The target is a MORN repeat variant from Saccharopolyspora.

Target sequence: MNEIRVDEDDTEMDETGRVFYQDEPFTGVTVEKARDGSVVSTYSYFAGYPDGPFKEWRSNDQPREEGTMRDGRPVGILREWHPHGQLATETEFDDHGSLIRKNSWTEDGTPD

Starting binder sequence: SLTPRQRLMRKKREFFQKLVLVKSLLENVDSKDLEKQLEDIIEAYKANSEDEKKVQEAVDKLEELKAKVLKAMN

Predicted complex (target, then binder):
């Protein structure tokens, strides 16, 4: 199944956070681009709500955060990075968004 | 090259993305204080949702709250 990819600036959002594209609840992937054209985020939606992978990058091509959403809740592994590339957190959720485990590291890579 | 409306809409999207995440994280933590902080952030957002600077402040506070909630999870 091919996903529809759109520039996030071509989407609208209602007061509850539901996302629309061309006046319809959006199913697909939004792409956010920085001024230089580089991609700084991708977010997946189903019927206007977060569903599927999302990723954010810092402007220097380093990851900032990534995870997977289901019905507006995180599932699987949520990862965040410190500014210079060191993994900062890994948080695992079950299919209902409940915590299974969490690990964190300092900017030096030392377990917290 | 972003218009003021585009900048505002990007910040609103970021606010809701973080809001949904923080709400879900809080379901894993038993803290009335952190729940109150979230409620205060939501109220401030609703009162100022068309003000780009105020929305950014709400996003920043929500990011700070996310860090507190993650630290409280064990």
């Amino acid at each position: 199944m091919n996903e529809i990819r759109v520039d996030e600036d071509d989407t609208e959002m209602d007061e509850t956070g539901r996302v629309f594209y061309q006046d319809e609840p959006f199913t697909g992937v939004t792409v956010e681009k920085a001024r230089d054209g580089s991609v700084v985020s991708t977010y997946s939606y189903f019927a206007g709500y977060p569903d599927g992978p999302f990723k954010e990058w810092r402007s220097n091509d380093q990851p900032r955060e990534e995870g997977t959403m289901r019905d507006g809740r995180p599932v699987g592994i949520l990862r965040e990075w410190h500014p210079h590339g060191q993994l900062a957190t890994e948080t695992e959720f079950d299919d209902h968004g409940s915590l299974i485990r969490k690990n964190s590291w300092t900017e030096d890579g030392t377990p917290d | 090259s972003l218009t003021p409306r585009q900048r505002l809409m990007r910040k609103k999207r970021e606010f809701f993305q973080k809001l949904v995440l923080v709400k879900s994280l809080l379901e894993n933590v038993d803290s009335k204080d952190l729940e109150k902080q979230l409620e205060d952030i939501i109220e401030a957002y609703k009162a100022n949702s068309e003000d780009e600077k105020k929305v950014q402040e709400a996003v920043d506070k929500l990011e700070e709250l996310k860090a507190k909630v993650l630290k409280a999870m064990n």

Every structure and outcome here is a computed prediction, not a laboratory measurement.

## Design 1: position 18

The starting binder is the first parent sequence, and this design gives it serine in place of Lys18, a first-helix residue that only grazes the target's Glu65. The ranking is about the same, and the swap is not kept. Ser18 finds no lasting partner, and the binder shifts, gaining contact with target Glu32 while losing contacts at Arg73 and Pro74. The lysine appears to contribute little in this parent.

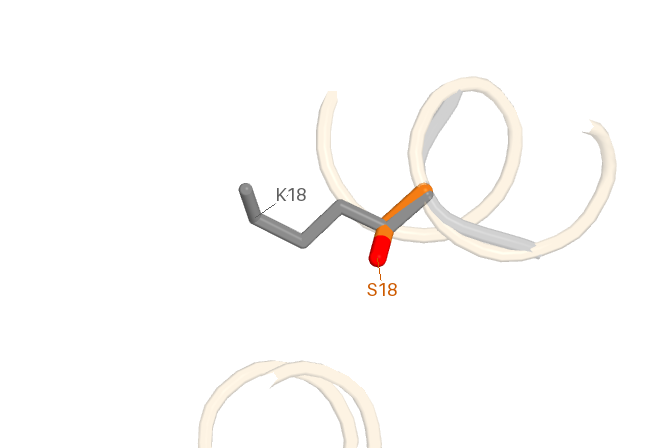
Serine (orange) in place of Lys18 (gray), with the parent overlaid on the new pose and no target residue (otherwise blue) near enough to draw. Each close-up shows one of several predicted models, with close polar atoms joined by dashes; the text follows the consensus of the predictions, so the two can differ.

## Design 2: positions 10 and 18

Methionine goes in place of Arg10, and leucine in place of Lys18, the light contact with target Glu65. Arg10 forms salt bridges with the target's Glu8, Asp9 and Glu32 and hydrogen-bonds to its Lys33 backbone. The result is a far poorer predicted binder. Neither new side chain holds on to the target. Removing a positive charge from an acidic cluster is the likely cause, though the paired swaps prevent a firm assignment.

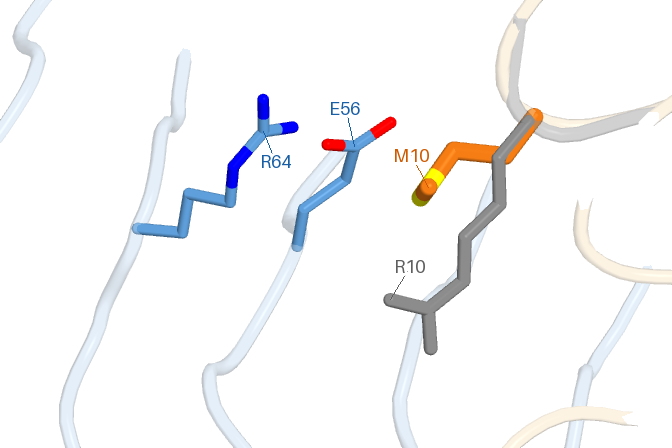
Methionine in place of Arg10, with the parent overlaid on the new pose and target Glu56 and Arg64 shown.

## Design 3: positions 9 and 21

This design has asparagine in place of Met9, which rests against target Met13, and phenylalanine in place of Leu21, which lies on target Pro74 and Leu78. The modelled interaction gets weaker. Phe21 keeps the leucine's partners and adds target Met69, but Asn9 only brushes target Glu12, and the binder's Lys12 also leaves Met13. Lost nonpolar packing around that methionine may outweigh anything the ring adds.

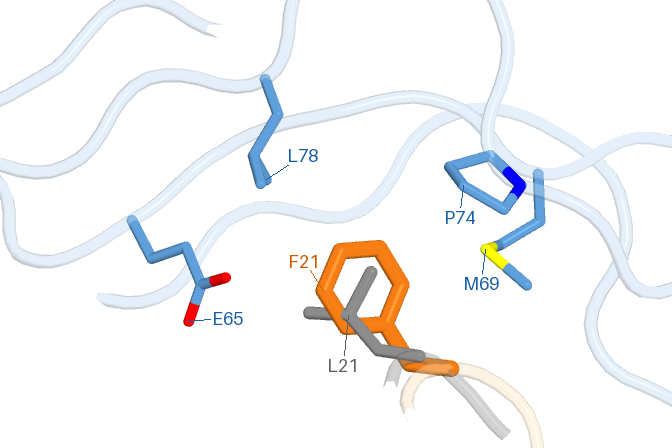
Phenylalanine in place of Leu21, among target Glu65, Met69, Pro74 and Leu78.

## Design 4: positions 18 and 27

Here the binder takes phenylalanine in place of Lys18, at the edge of target Glu65, and aspartate in place of Glu27, which forms a salt bridge with target Arg73. It ranks level with the parent sequence, which stays. Neither new residue makes a stable contact, but the binder shifts so that its Gln6 meets target Glu32 and its Gln17 meets target Met69. These gains may balance the missing bridge.

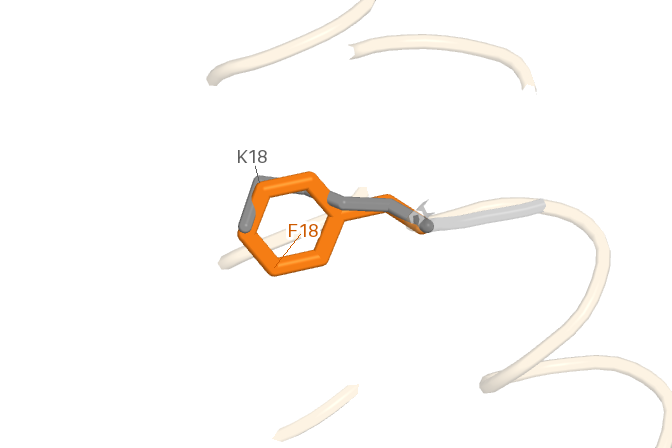
Phenylalanine in place of Lys18, with the parent overlaid on the new pose and no target residue within drawing range.

## Design 5: position 66

On the binder's third helix, arginine goes in place of Lys66, which pairs with the target's Glu65 and Glu80. Predicted binding is essentially unchanged, and lysine stays. Arg66 leaves those acids and sits near the like charge of target Lys102. In the shifted pose, however, binder Arg13 gains a bridge to target Glu56, which may compensate. Even a swap that preserves charge can rearrange an interface.

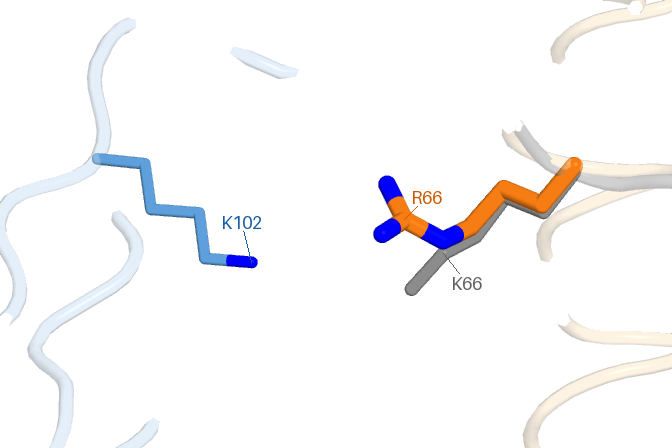
Arginine in place of Lys66 near target Lys102, with the parent overlaid on the new pose.

## Design 6: position 27

Aspartate in place of Glu27 now comes alone, shortening the first-helix side chain that pairs with target Arg73. This is a better predicted binder, and it becomes the parent sequence. Asp27 has no persistent contact, while binder Leu70 gains a backbone hydrogen bond to target Lys102. The local contacts do not explain the gain. In hindsight, Phe18 may have cancelled this benefit in design 4.

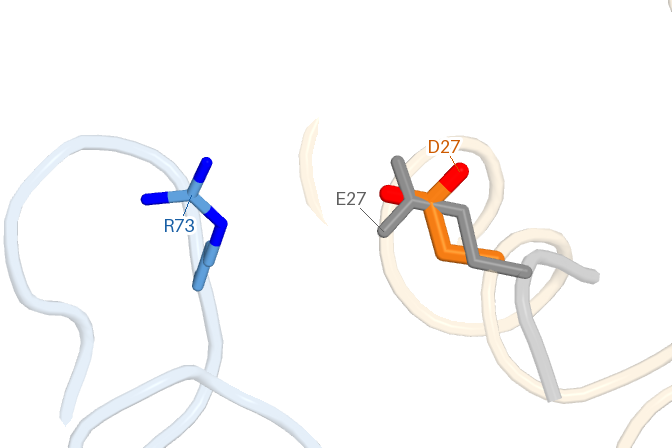
Aspartate in place of Glu27, with target Arg73.

## Design 7: position 16

The swap is aspartate in place of Phe16, whose ring lies across the target's Met13, Thr16 and Gly17. The ranking hardly moves, so phenylalanine remains. Asp16 only skims Met13, but the binder's Arg13 and Gln17 now lean on that residue. Neighbours may be covering for the ring, although salt bridges to target Glu8 and Glu12 also disappear.

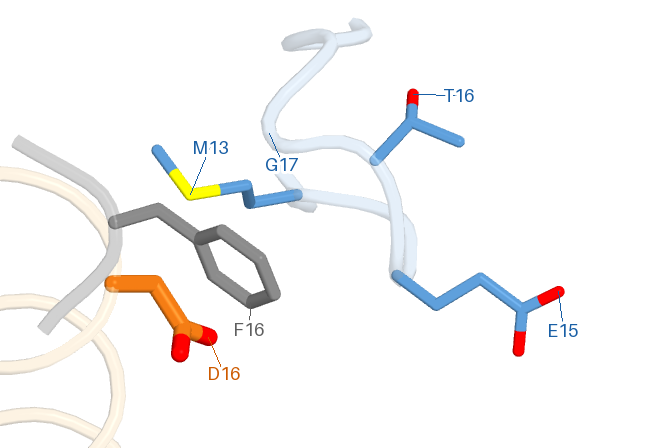
Aspartate in place of Phe16, with target Met13, Glu15, Thr16 and Gly17.

## Design 8: position 24

Next comes glutamate in place of Ser24, a first-helix residue in faint contact with the target loop of Gly72, Arg73 and Pro74. The design ranks lower. Glu24 forms a salt bridge with Arg73, but the binder adopts a different pose. A long, charged side chain probably fits poorly where the helix passes this loop, so a new salt bridge need not mean a better interface.

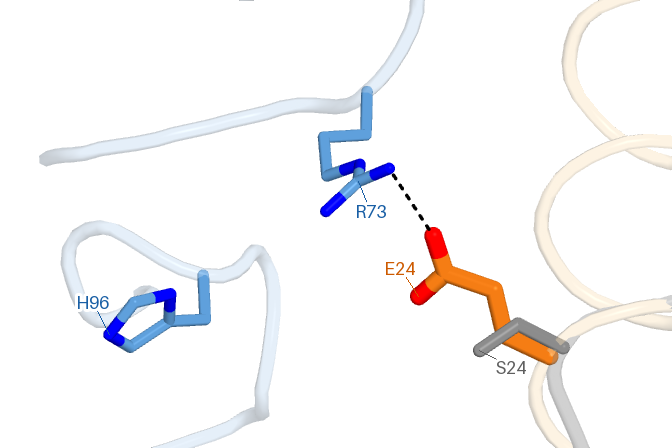
Glutamate in place of Ser24, with the parent overlaid on the new pose and target Arg73 and His96 shown.

## Design 9: position 17

Glycine goes in place of Gln17, which sits midway along the first helix, presses against target Tyr43 and hydrogen-bonds to target Tyr45. The modelled interaction gets much weaker. With no side chain, Gly17 keeps neither contact. This single swap suggests that engaging the tyrosines matters, though glycine's tendency to loosen helices could add to the cost.

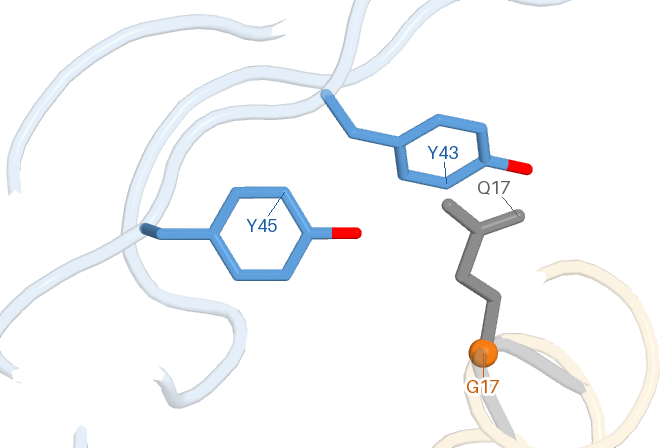
Glycine in place of Gln17, with target Tyr43 and Tyr45.

## Design 10: positions 18 and 45

This design puts histidine in place of Lys18, which in the current parent sequence bridges target Glu56 and Glu65. It also has methionine in place of the binder's own Tyr45, a second-helix residue that grazes target Met13. It ranks far lower. His18 makes only a hydrogen bond to Glu56, Met45 has no regular partner, and salt bridges to target Glu8 and Asp9 are lost elsewhere. Since serine is tolerated at 18 in design 1, either the charge matters more in this parent, histidine fits badly, or the binder needs its tyrosine.

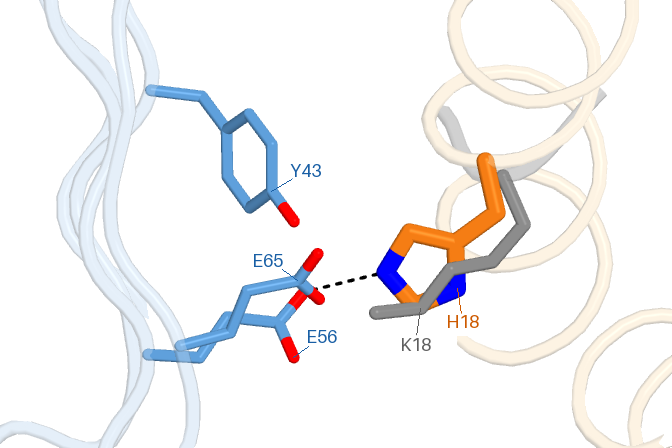
Histidine in place of Lys18, with target Tyr43, Glu56 and Glu65.

## Design 11: position 13

The binder receives lysine in place of Arg13. The arginine forms salt bridges with target Glu8 and Asp9, lies against Glu8, and hydrogen-bonds to that residue's backbone and to target Thr11. The modelled interaction gets stronger, and the swap is carried forward. Lys13 gives up the salt bridges but keeps the other contacts, adding a bond to the Thr11 backbone and packing against target Met13. Its compact ammonium group may suit these backbone oxygens better than arginine's broad, flat tip.

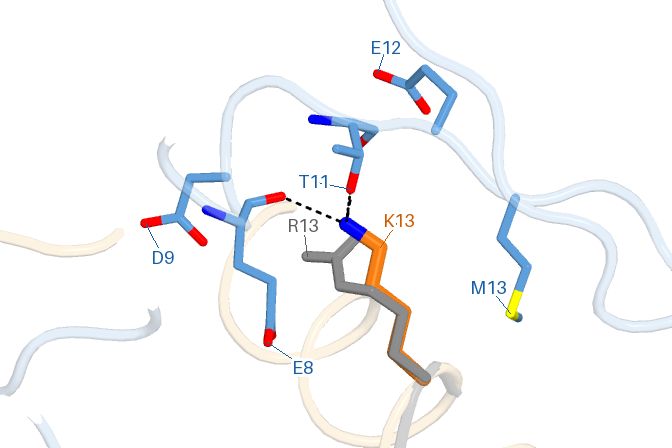
Lysine in place of Arg13, with target Glu8, Asp9, Thr11, Glu12 and Met13.

## Design 12: position 5

Near the start of the first helix, tyrosine goes in place of Arg5, the salt-bridge partner of target Glu12. The two versions are comparable predicted binders, and arginine stays. Tyr5 hydrogen-bonds to the same glutamate, suggesting that a neutral donor can serve here as well as a charge.

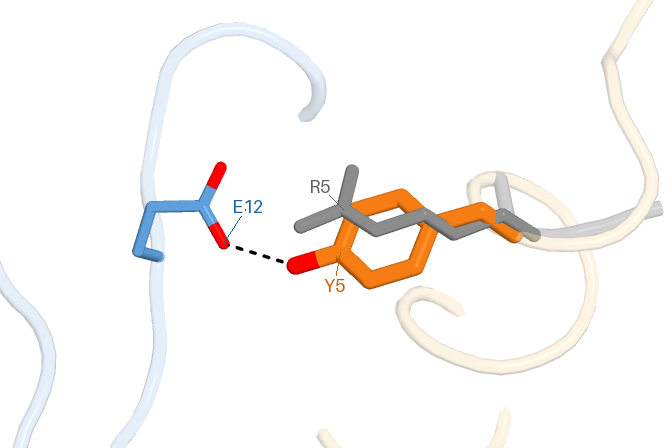
Tyrosine in place of Arg5, beside target Glu12.

## Design 13: positions 17 and 74

Methionine in place of Gln17, the partner of target Tyr43 and Tyr45, comes with aspartate in place of Asn74, the binder's last residue, which brushes target Lys102. This is a poorer predicted binder. Met17 nestles against the tyrosines and target Pro50 but makes no hydrogen bond. Asp74 lightly meets target Leu99, and binder Leu70 loses its backbone bond to Lys102. Either missing bond could account for the drop.

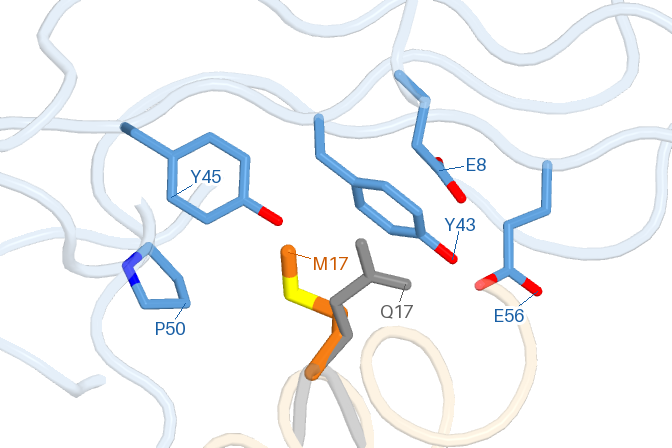
Methionine in place of Gln17, with target Tyr43, Tyr45 and Pro50 among the residues drawn.

## Design 14: positions 24 and 70

The swaps are glycine in place of Ser24, which skims the target loop from Gly72 to Pro74, and methionine in place of Leu70, whose backbone bonds to target Lys102. The design ranks higher, and both swaps enter the parent sequence. Gly24 still only skims the loop, while Met70 keeps the backbone bond and reaches target Leu78. Binder Leu25 also settles onto Pro74. A flexible nonpolar chain at 70 and extra room at 24 may both improve packing, but their effects cannot be separated.

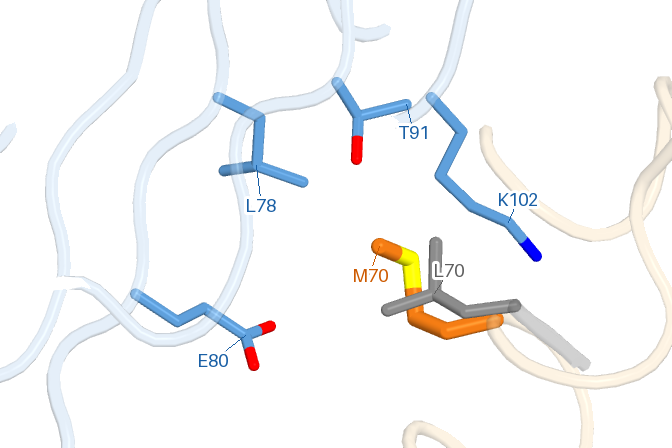
Methionine in place of Leu70, with target Leu78, Glu80, Thr91 and Lys102.

## Design 15: position 20

Threonine goes in place of Val20, a first-helix residue that now rests on target Pro50. The modelled interaction holds steady, and valine is retained. Thr20 meets the same proline, probably because the two branched side chains are so alike in size and shape.

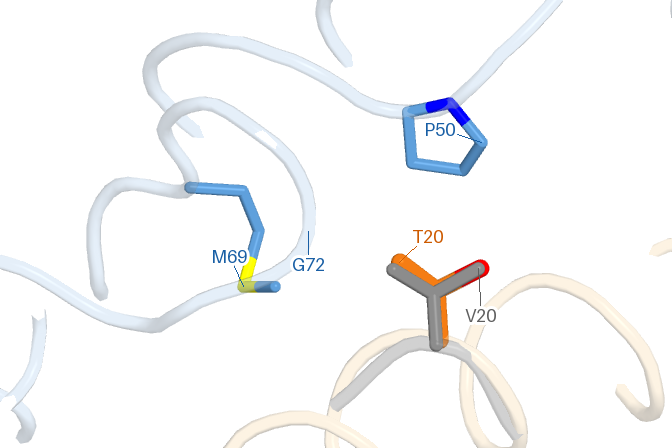
Threonine in place of Val20, with target Pro50, Met69 and Gly72.

## Design 16: position 17

This design has histidine in place of Gln17, which contacts target Tyr43 and Tyr45. It ranks alongside the parent sequence and is not adopted. His17 reproduces both the packing against Tyr43 and the hydrogen bond to Tyr45, though binder Leu25 slips off target Pro74. Set beside glycine and methionine, it suggests that this position needs a side chain able to do both jobs.

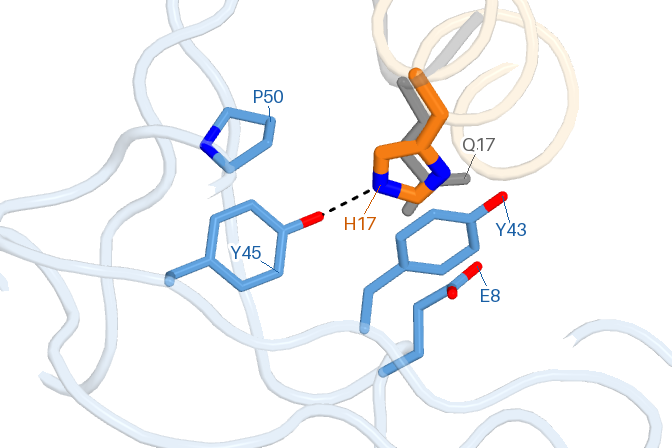
Histidine in place of Gln17, with target Glu8, Tyr43, Tyr45 and Pro50.

## Design 17: positions 17 and 27

Histidine in place of Gln17, at the target's tyrosines, is joined by glutamate in place of Asp27, which in this parent does bridge to target Arg73. Predicted binding is about equal, and neither swap is kept. His17 again bonds to target Tyr45, Glu27 both pairs with and lies along Arg73, and binder Val20 loses target Pro50. The advantage of aspartate in design 6 therefore seems to depend on the surrounding sequence.

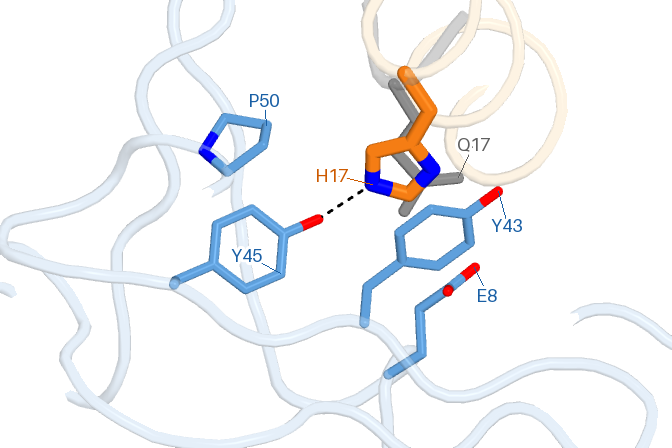
Histidine in place of Gln17 in the paired design, with target Glu8, Tyr43, Tyr45 and Pro50.

## Design 18: positions 17 and 66

Glutamate goes in place of Gln17, which engages target Tyr43 and Tyr45, and asparagine in place of Lys66, which bridges target Glu65 and Glu80. The design is a much poorer predicted binder. It docks differently, with Glu17 near the like charge of Glu65 and Asn66 lacking any firm contact. Adding an acid and removing a base probably both work against this acidic surface, though neither swap is tested alone.

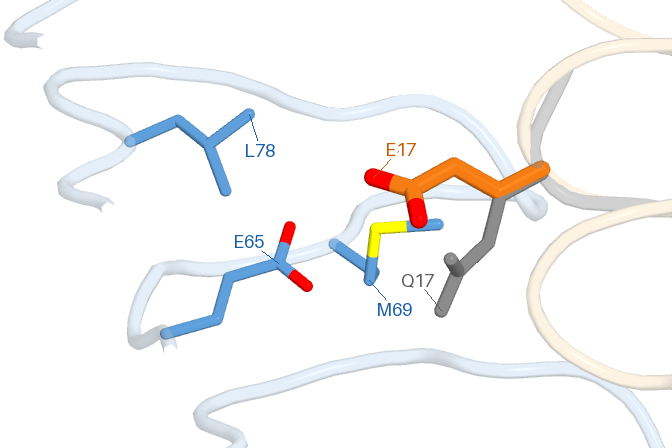
Glutamate in place of Gln17, with the parent overlaid on the new pose and target Glu65, Met69 and Leu78 shown.

## What the predictions favor

The best overall is design 14, which differs from the start by Lys13, Gly24, Asp27 and Met70. It ranks far higher than the starting binder, and its interface is predicted with confidence.

Final binder sequence: SLTPRQRLMRKKKEFFQKLVLVKGLLDNVDSKDLEKQLEDIIEAYKANSEDEKKVQEAVDKLEELKAKVMKAMN

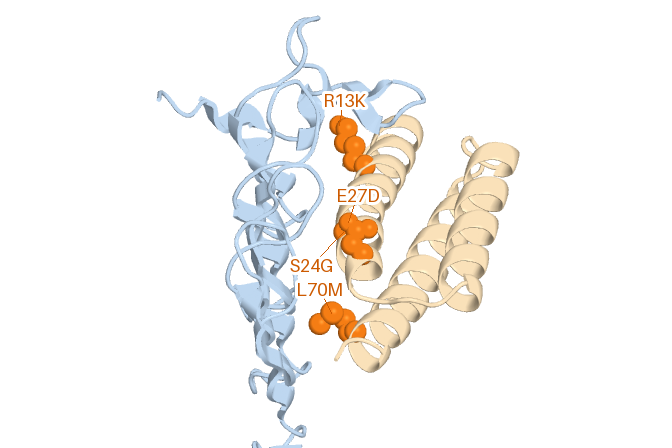
The whole final complex, with the target pale blue, the binder pale orange and the side chains that differ from the start as orange spheres.

The predictions favor a binder that meets the target's acidic patches with positive charges: Arg10 at target Asp9 and Glu32, Lys18 at Glu56 and Glu65, and Lys66 at Glu65 and Glu80. The case for each is tentative, because the losses at these positions come from paired swaps. Single swaps give clearer guidance at binder position 13, where lysine outranks arginine, and at 17, where glutamine or histidine can pack against target Tyr43 while bonding to Tyr45.

Nonpolar packing supplies much of the rest. Binder Met9 covers target Met13, while Leu21, Leu25, Met70 and Met73 cover the target surface formed by Pro74, Leu78, Phe93 and Leu99. Binder position 24 is best kept small, and an acid at 27 can pair with target Arg73. Positions 5, 16 and 20 tolerate the swaps tried.

The changes to avoid, by these predictions, are removing the side chain at 17 and placing glutamate at 24. Judging from paired swaps, it is also risky to put methionine or an acid at 17, give up the packing at 9, or strip away the positive charges that face the target's acids.